User: An arginine stands out from a helix at this site on the target, an N-acetyltransferase domain-containing protein from Burkholderiaceae. The binder is an antibody Fv, numbered sequentially along each chain.

Target: MGVRDIGAFYDVRFSVRENRIHPHQVDLLDRDLVVRQIEQGGGWLCETNGETVGVCLPVFADKPFIAALFVRPAWHARHIGRELLARAVDWLRQQGARSVTLVTDPGSRADGFYQHLGWRRGELDEYGCQIVFTLDLT

Starting design: VH: EVQLQQSGPELVKPGASVKISCKTSGYTSKSYKMYWVKQSLGKSLEWIGGNDVGTGKTTYKQFFKGKATLTVDKSSSTAYMELRSLTSEDSAVYYCARSRSIYYSAMEFWGQGTSVTVSS VL: DIVMTQSQKFMSTSVGDRVSVTCKSSQNVGYQLAWYQQKPGQSPKALIYSGKNRPSGVPDHFTGSGSGTDFTLTISNVQSADLAEYFCQQYDSDPHTFGGGTKLEIK

Predicted starting complex, target first:
């Protein structure tokens, strides 16, 4: 994924109704921050017939996390999300991350998805909005 | 571009208090970490503490508990540090410095510094 | 508190040279390390965050490397404008702590 893909990144992100941005998360949509994270590397997109159908963006921050994992609804159930996530997690491991976190809405499809993939389901975040999942990389 | 503008120099007597302001301007995240740093003449930088604007948490280096009070006014994007009971040892340049967002703690943006001189 | 040690307090170099400023932490801080440049009479400026990343606008002749306890700031093709003091800082745990600084003099 490169900076020129940022339009496709937003298109896929806004095509998904689940896990919409909560008010405290508006920075995840901030263009300058997204550009910074894309430029660090580790971001992946999935294309079919020239159309981007899935995106994943890891962030190597103080606490490494997955900022975005979205697949267009028409392309669900094809392992695209699992493959994108695996590649982003591998990149974070190569950067030296010892664990990875992410958050998702309780009871969403993503909630079950991450549990199936072996992520540890934790408590609600500090805003009481989303479940924190953790993957230990050690 | 993001800029941090600090209030002007302070010349004060021992025992007084000062309140230094630090205003963020430019397009940037409204949730961030704001820190304050002391630099005495010819010396290294010393972390005083910070405000996590995302969680509302305030932390202090132990030495500065009771000396400094750190606050943030989110509506005006202005952070404040109040130093109380000033002595000559508090004479220094004080910097505000902030992160890009709540996801990072590195001090990516720095104010110009505020000189505080405590003399009788 | 985590002690950050910059064993080189002064360095002298020439334009075009390559210099390395070192920093050691008393504990493993992972990649939670920044480098700052402070030119005479100026406030500090961030050069590196997360051990190796450059903020926007920082020239690419500044390179951060290392992790854990041993960190290096490399300045390639030194310019006269690189005359400054350089500080490392860990932000892995409170209180965040700075190194003592390394003053780079340009001949």
């Amino acid at each position: 994924m490169g900076v020129r893909d940022i339009g496709a990144f937003y298109d896929v992100r806004f095509s998904v109704r689940e896990n919409r941005i909560h008010p405290h998360q508006v920075d995840l949509l901030d263009r300058d921050l997204v550009v910074r994270q894309i430029e660090q590397g580790g971001g992946w997109l999935c294309e079919t017939n020239g159309e981007t159908v899935g995106v994943c963006l890891p962030v190597f921050a103080d606490k490494p996390f997955i900022a975005a994992l979205f697949v267009r609804p028409a392309w669900h159930a094809r392992h695209i999300g699992r493959e994108l996530l695996a590649r982003a997690v591998d990149w974070l491991r190569q950067q030296g991350a010892r664990s990875v976190t992410l958050v998702t809405d309780p009871g969403s499809r993503a909630d079950g998805f991450y549990q199936h993939l072996g992520w540890r389901r934790g408590e609600l975040d500090e805003y009481g909005c989303q479940i924190v999942f953790t993957l230990d990389l050690t | 571009e993001v800029q941090l503008q600090q209030s002007g120099p302070e010349l004060v007597k021992p025992g007084a208090s000062v309140k230094i302001s630090c205003k963020t301007s430019g397009y940037t995240s409204k949730s961030y970490k704001m820190y304050w740093v002391k630099q005495s003449l010819g010396k290294s930088l010393e972390w005083i503490g910070g405000n996590d604007v995302g969680t509302g948490k305030t932390t202090y280096k132990q030495f500065f508990k009771g000396k400094a009070t750190l606050t943030v006014d989110k509506s005006s994007s202005t952070a404040y540090m109040e130093l109380r009971s000033l002595t000559s040892e508090d004479s220094a340049v004080y910097y505000c410095a902030r992160s890009r967002s709540i996801y990072y703690s590195a001090m990516e943006f720095w104010g110009q510094g505020t000189s505080v001189t405590v003399s009788s | 508190d985590i002690v950050m040690t910059q064993s080189q307090k002064f360095m002298s170099t020439s334009v075009g040279d390559r210099v390395s400023v070192t920093c050691k932490s008393s504990q493993n801080v992972g990649y939670q390390l920044a480098w700052y440049q402070q030119k005479p009479g100026q406030s500090p400026k961030a050069l590196i965050y997360s051990g190796k990343n450059r903020p926007s606008g920082v020239p690419d002749h500044f390179t951060g490397s290392g992790s854990g306890t041993d960190f290096t700031l490399t300045i390639s093709n030194v310019q006269s404008a690189d005359l400054a003091e350089y500080f490392c800082q860990q932000y892995d745990s409170d209180p965040h702590t700075f190194g003592g600084g390394t003053k780079l003099e340009i001949k």

How do they meet?

Advisor: All structures and binding outcomes here are model predictions, not measurements. That arginine, target R36, meets heavy E108, heavy R100 and light Y49. Both chains surround target D62 on a loop, while heavy CDR-H1 lies along target D27 and D30. Each candidate is compared with the incumbent, the best design so far.

User: What does heavy E108D do?

Advisor: It is predicted to bind far worse. Heavy E108 forms a salt bridge with target R36, and with aspartate there the complex cannot be placed reliably. The charge is the same but the side chain is one carbon shorter, so reach probably matters.

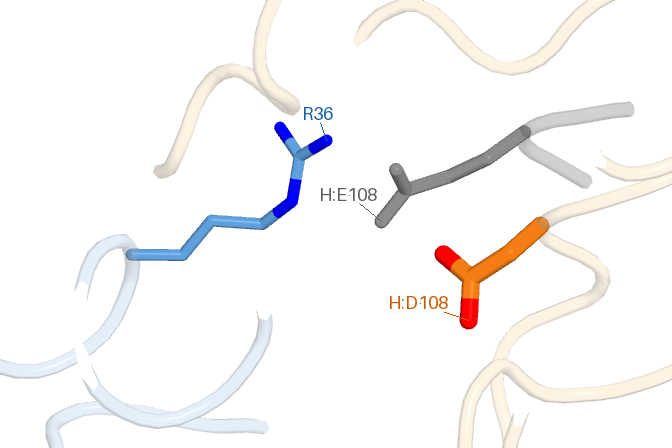
Heavy E108D beside target R36, with the old side chain gray, the new one orange and target residues blue. Dashes in these pictures mark polar contacts in a single prediction; the description keeps to bonds found in a majority of the models.

User: And heavy Y27I, S29Y and S31Y with light Y91N?

Advisor: That candidate ranks far worse. In the incumbent, heavy Y27 hydrogen-bonds to target D30, heavy S29 does so to target D27, heavy S31 grazes D27, and light Y91 rests against target D62. The candidate has no dependable pose. Bulky tyrosines might crowd CDR-H1, but no single swap can be blamed.

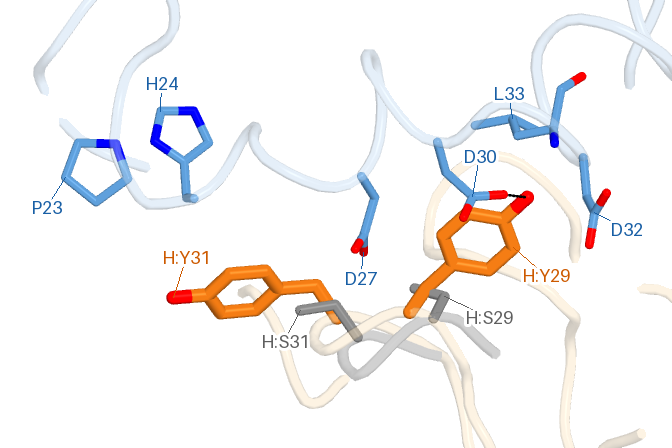
Heavy S29Y and S31Y near target D27, D30 and L33.

User: What about heavy Y27F and G54F with light Y31D and Y49F?

Advisor: These come out far behind in the prediction, with the binding geometry uncertain. The phenylalanines at heavy 27 and light 49 lack the hydroxyls for hydrogen bonds to target D30 and R36. Light 31 loses the ring lying against target F60, and heavy 54, whose backbone bonds to target Y127, gains bulk. Any of these could contribute.

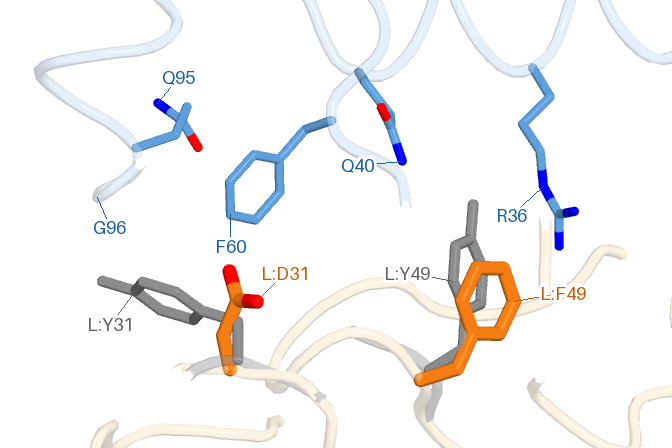
Light Y31D and Y49F, laid onto the earlier design's pose, near target R36, Q40 and F60.

User: How does heavy Y103S fare?

Advisor: It is predicted to be strongly deleterious, and no trustworthy pose emerges. Heavy Y103 nestles against target L28 and F65 while its backbone bonds to that of target D62. Serine could still make the backbone bond, so the missing ring is the likely cause.

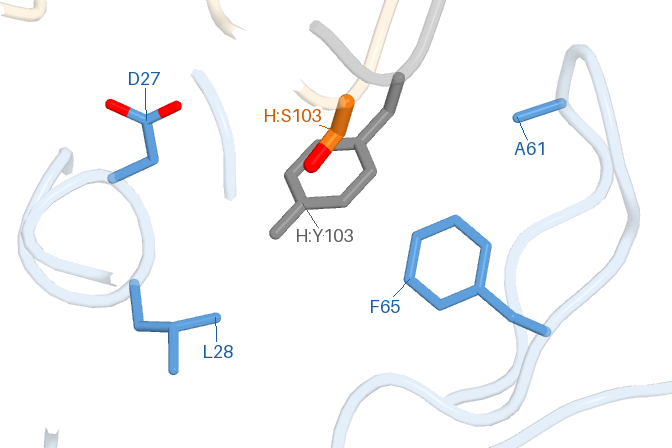
Heavy Y103S beside target L28 and F65.

User: Suppose heavy K30R accompanies heavy E108D?

Advisor: The pair ranks far worse, again without a settled pose. Heavy K30 only brushes target D27, whereas heavy E108 holds the bridge to target R36. E108D alone gives a similar drop, so this says little about K30R.

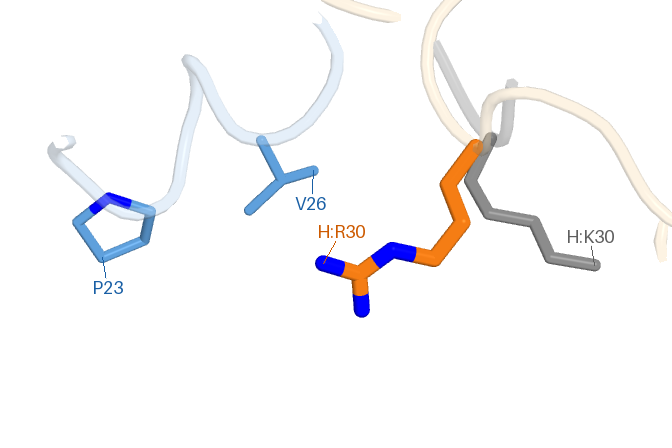
Heavy K30R, laid onto the earlier design's pose, near target P23 and V26.

User: What happens with light Q32L?

Advisor: It is predicted to bind better and becomes the incumbent. Leucine gives up glutamine's hydrogen bond to the target D62 backbone but stays against that residue. Light Y31 now bonds to the backbone of target A61 and D62, and heavy Y104 to that of target F60, although some contacts with target L28, R36 and Q95 fade. A nonpolar neighbor may let those tyrosines settle onto the loop.

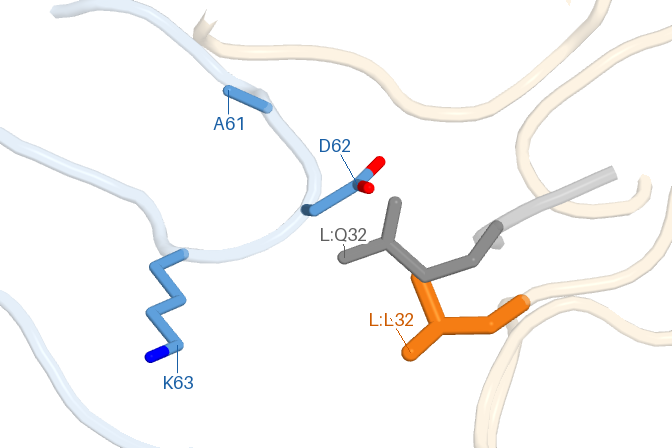
Light Q32L beside target A61, D62 and K63.

User: And light N53F?

Advisor: This swap comes out ahead in the prediction and is carried forward. Asparagine has no lasting contact, while phenylalanine lies against target Q40, F60 and W91, plausibly covering an unused aromatic patch. Heavy R100 and Y103 also gain contact with the target's helices, though the new bonds to the target F60 and A61 backbone go.

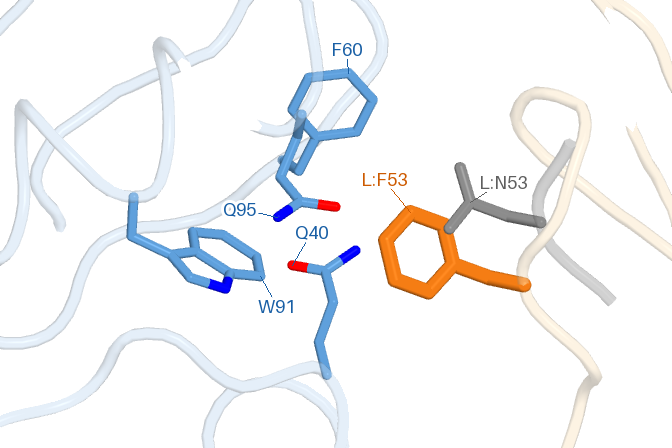
Light N53F among target Q40, F60, W91 and Q95.

User: What does heavy Y104L change?

Advisor: The candidate ranks worse, so the incumbent stays. Tyrosine touches both target R36 and A61, but leucine keeps only A61. Heavy Y27 also lets go of target D30. Position 104 may need a side chain that can engage the arginine.

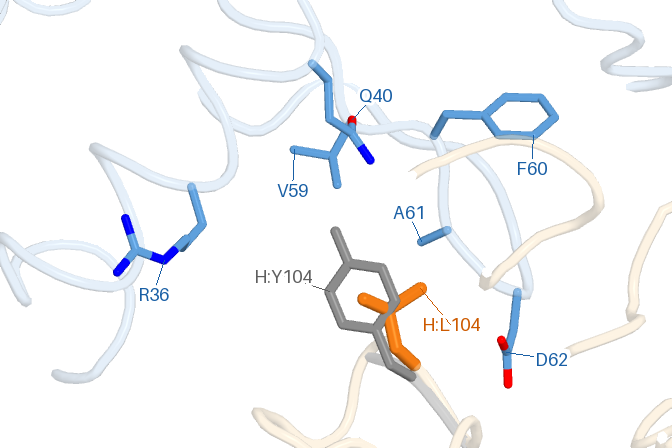
Heavy Y104L near target R36, F60 and A61.

User: What about heavy S31N?

Advisor: It is predicted to be neutral and is not kept. Serine and asparagine both just skim target D27, so the interface hardly changes.

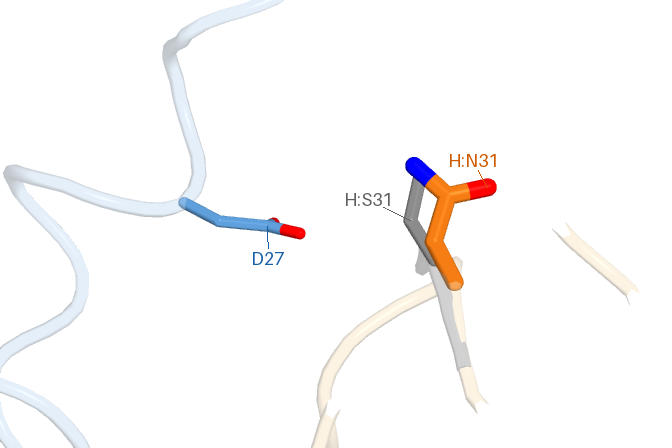
Heavy S31N beside target D27.

User: How about heavy Y27F, K33S and R100L with light Y49N?

Advisor: Together they are predicted to bind far worse. Heavy 27 loses target D30, and heavy 33 loses its faint contact with target D62. Heavy L100 still lies against target L33 and R36, without arginine's repelling charge. Light N49, however, scarcely reaches R36, where tyrosine offers a ring and a hydrogen bond. That loss is a plausible cause, though it is not isolated.

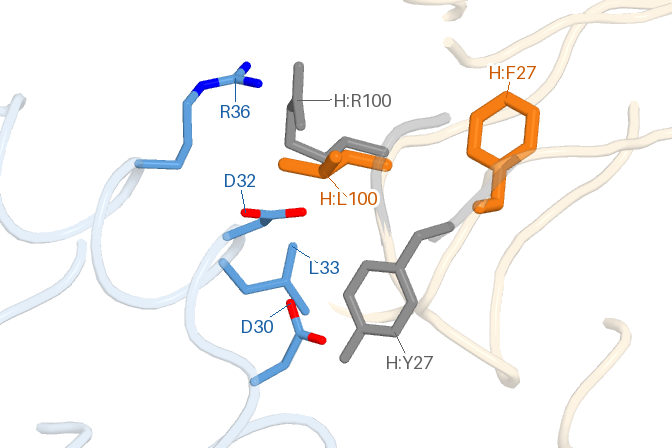
Heavy R100L and Y27F near target D30, D32, L33 and R36.

User: And heavy T28E, S101L and Y103D with light Y31A?

Advisor: This set ranks far worse. Heavy D103 keeps the backbone bond to target D62 and contact with target F65, but loses target L28. Light A31 still touches target F60, yet gives up target P64 and the bond to the D62 backbone. Heavy E28 finds no partner, while heavy L101 gains target L33 and light D92 gains a salt bridge to target R98. Losing the tyrosines probably outweighs those gains, consistent with heavy Y103S.

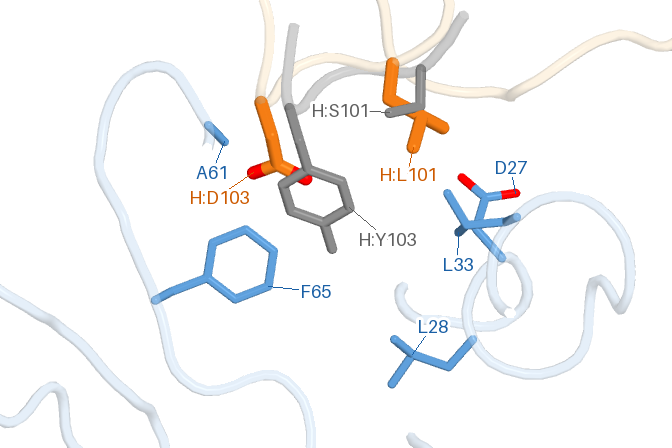
Heavy Y103D and S101L near target L28, L33 and F65.

User: What does heavy S31K do?

Advisor: It ranks about the same, and the incumbent stands. Serine grazes target D27, and lysine adds only glancing contact with target H24 and Y127. No salt bridge forms, so the charge seems to go unused.

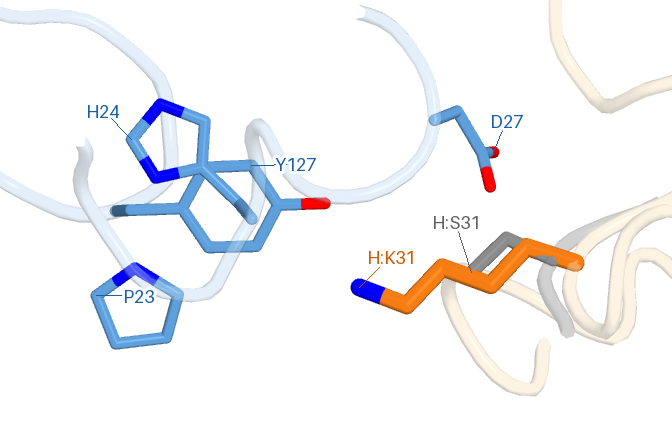
Heavy S31K near target H24, D27 and Y127.

User: What about heavy S29R, S31N, V53T and R100F?

Advisor: They come out ahead in the prediction, and all enter the incumbent. Heavy F100 lies along target D32, L33 and R36, removing a positive charge from beside that arginine. CDR-H1 rearranges: heavy N31 now hydrogen-bonds to target D27, and heavy K30 forms a salt bridge with target D30 as heavy Y27 leaves it. Heavy R29 loses serine's bond to D27, and neither it nor heavy T53 holds a steady contact. Relieving the repulsion may help, but the credit is shared, and S31N alone is predicted to be neutral.

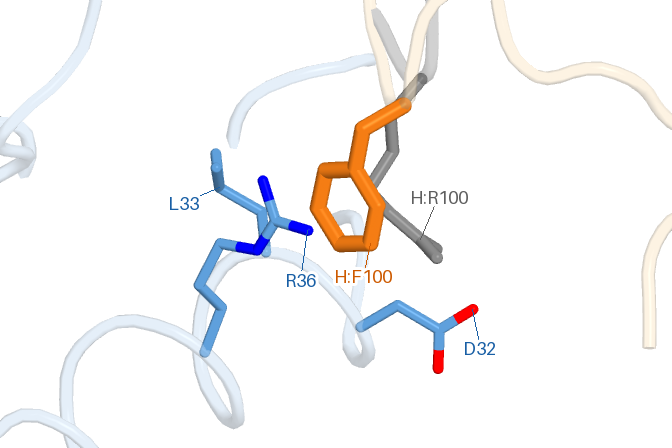
Heavy R100F against target D32, L33 and R36.

User: And heavy G54D with Y104D?

Advisor: The pair is predicted to bind better and is kept. Heavy D54 hydrogen-bonds to target Y127, which glycine only brushes in the incumbent. Heavy D104 trades tyrosine's contacts with target L33, Q37, F60 and A61 for a salt bridge to target R36, despite sitting near the like-charged target D62. This fits the idea that position 104 should engage R36, as leucine does not, though the two swaps cannot be separated. Heavy T28 and R29 also take over target D30 from heavy K30.

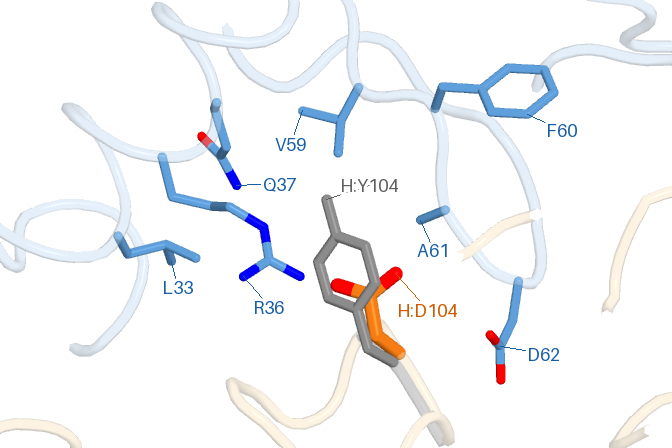
Heavy Y104D near target R36, A61 and D62.

User: Which design is best overall?

Advisor: This last incumbent, which ranks far better than the start and has a confidently predicted interface. It carries light Q32L and N53F, plus heavy S29R, S31N, V53T, G54D, R100F and Y104D.

Final design: VH: EVQLQQSGPELVKPGASVKISCKTSGYTRKNYKMYWVKQSLGKSLEWIGGNDTDTGKTTYKQFFKGKATLTVDKSSSTAYMELRSLTSEDSAVYYCARSFSIYDSAMEFWGQGTSVTVSS VL: DIVMTQSQKFMSTSVGDRVSVTCKSSQNVGYLLAWYQQKPGQSPKALIYSGKFRPSGVPDHFTGSGSGTDFTLTISNVQSADLAEYFCQQYDSDPHTFGGGTKLEIK

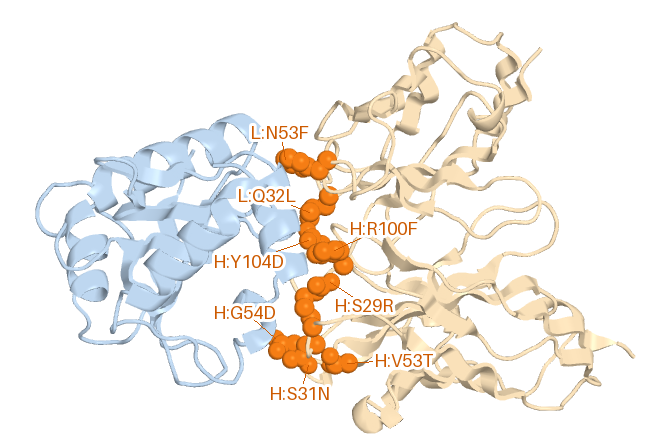
The whole final complex, with the target pale blue, the binder pale orange and side chains that differ from the start as orange spheres.

User: So what does this target want from a binder?

Advisor: Around target R36, the predictions favor acids and rings: glutamate at heavy 108 and tyrosine at light 49, with aspartate at heavy 104 and phenylalanine at heavy 100 supported only in combinations. They favor tyrosine at heavy 103 against target L28 and F65, and phenylalanine at light 53 against target F60 and W91. The target D62 loop suits leucine at light 32, alongside polar contacts from light Y31 and heavy K33 and S105. Target D27 and D30 take hydrogen-bond donors and positive charge from CDR-H1, where the partners shift between designs.

The predictions argue against shortening heavy E108, stripping the ring from heavy 103 or putting leucine at heavy 104. Replacing light Y31 or Y49 also looks risky, though that evidence comes only from grouped swaps.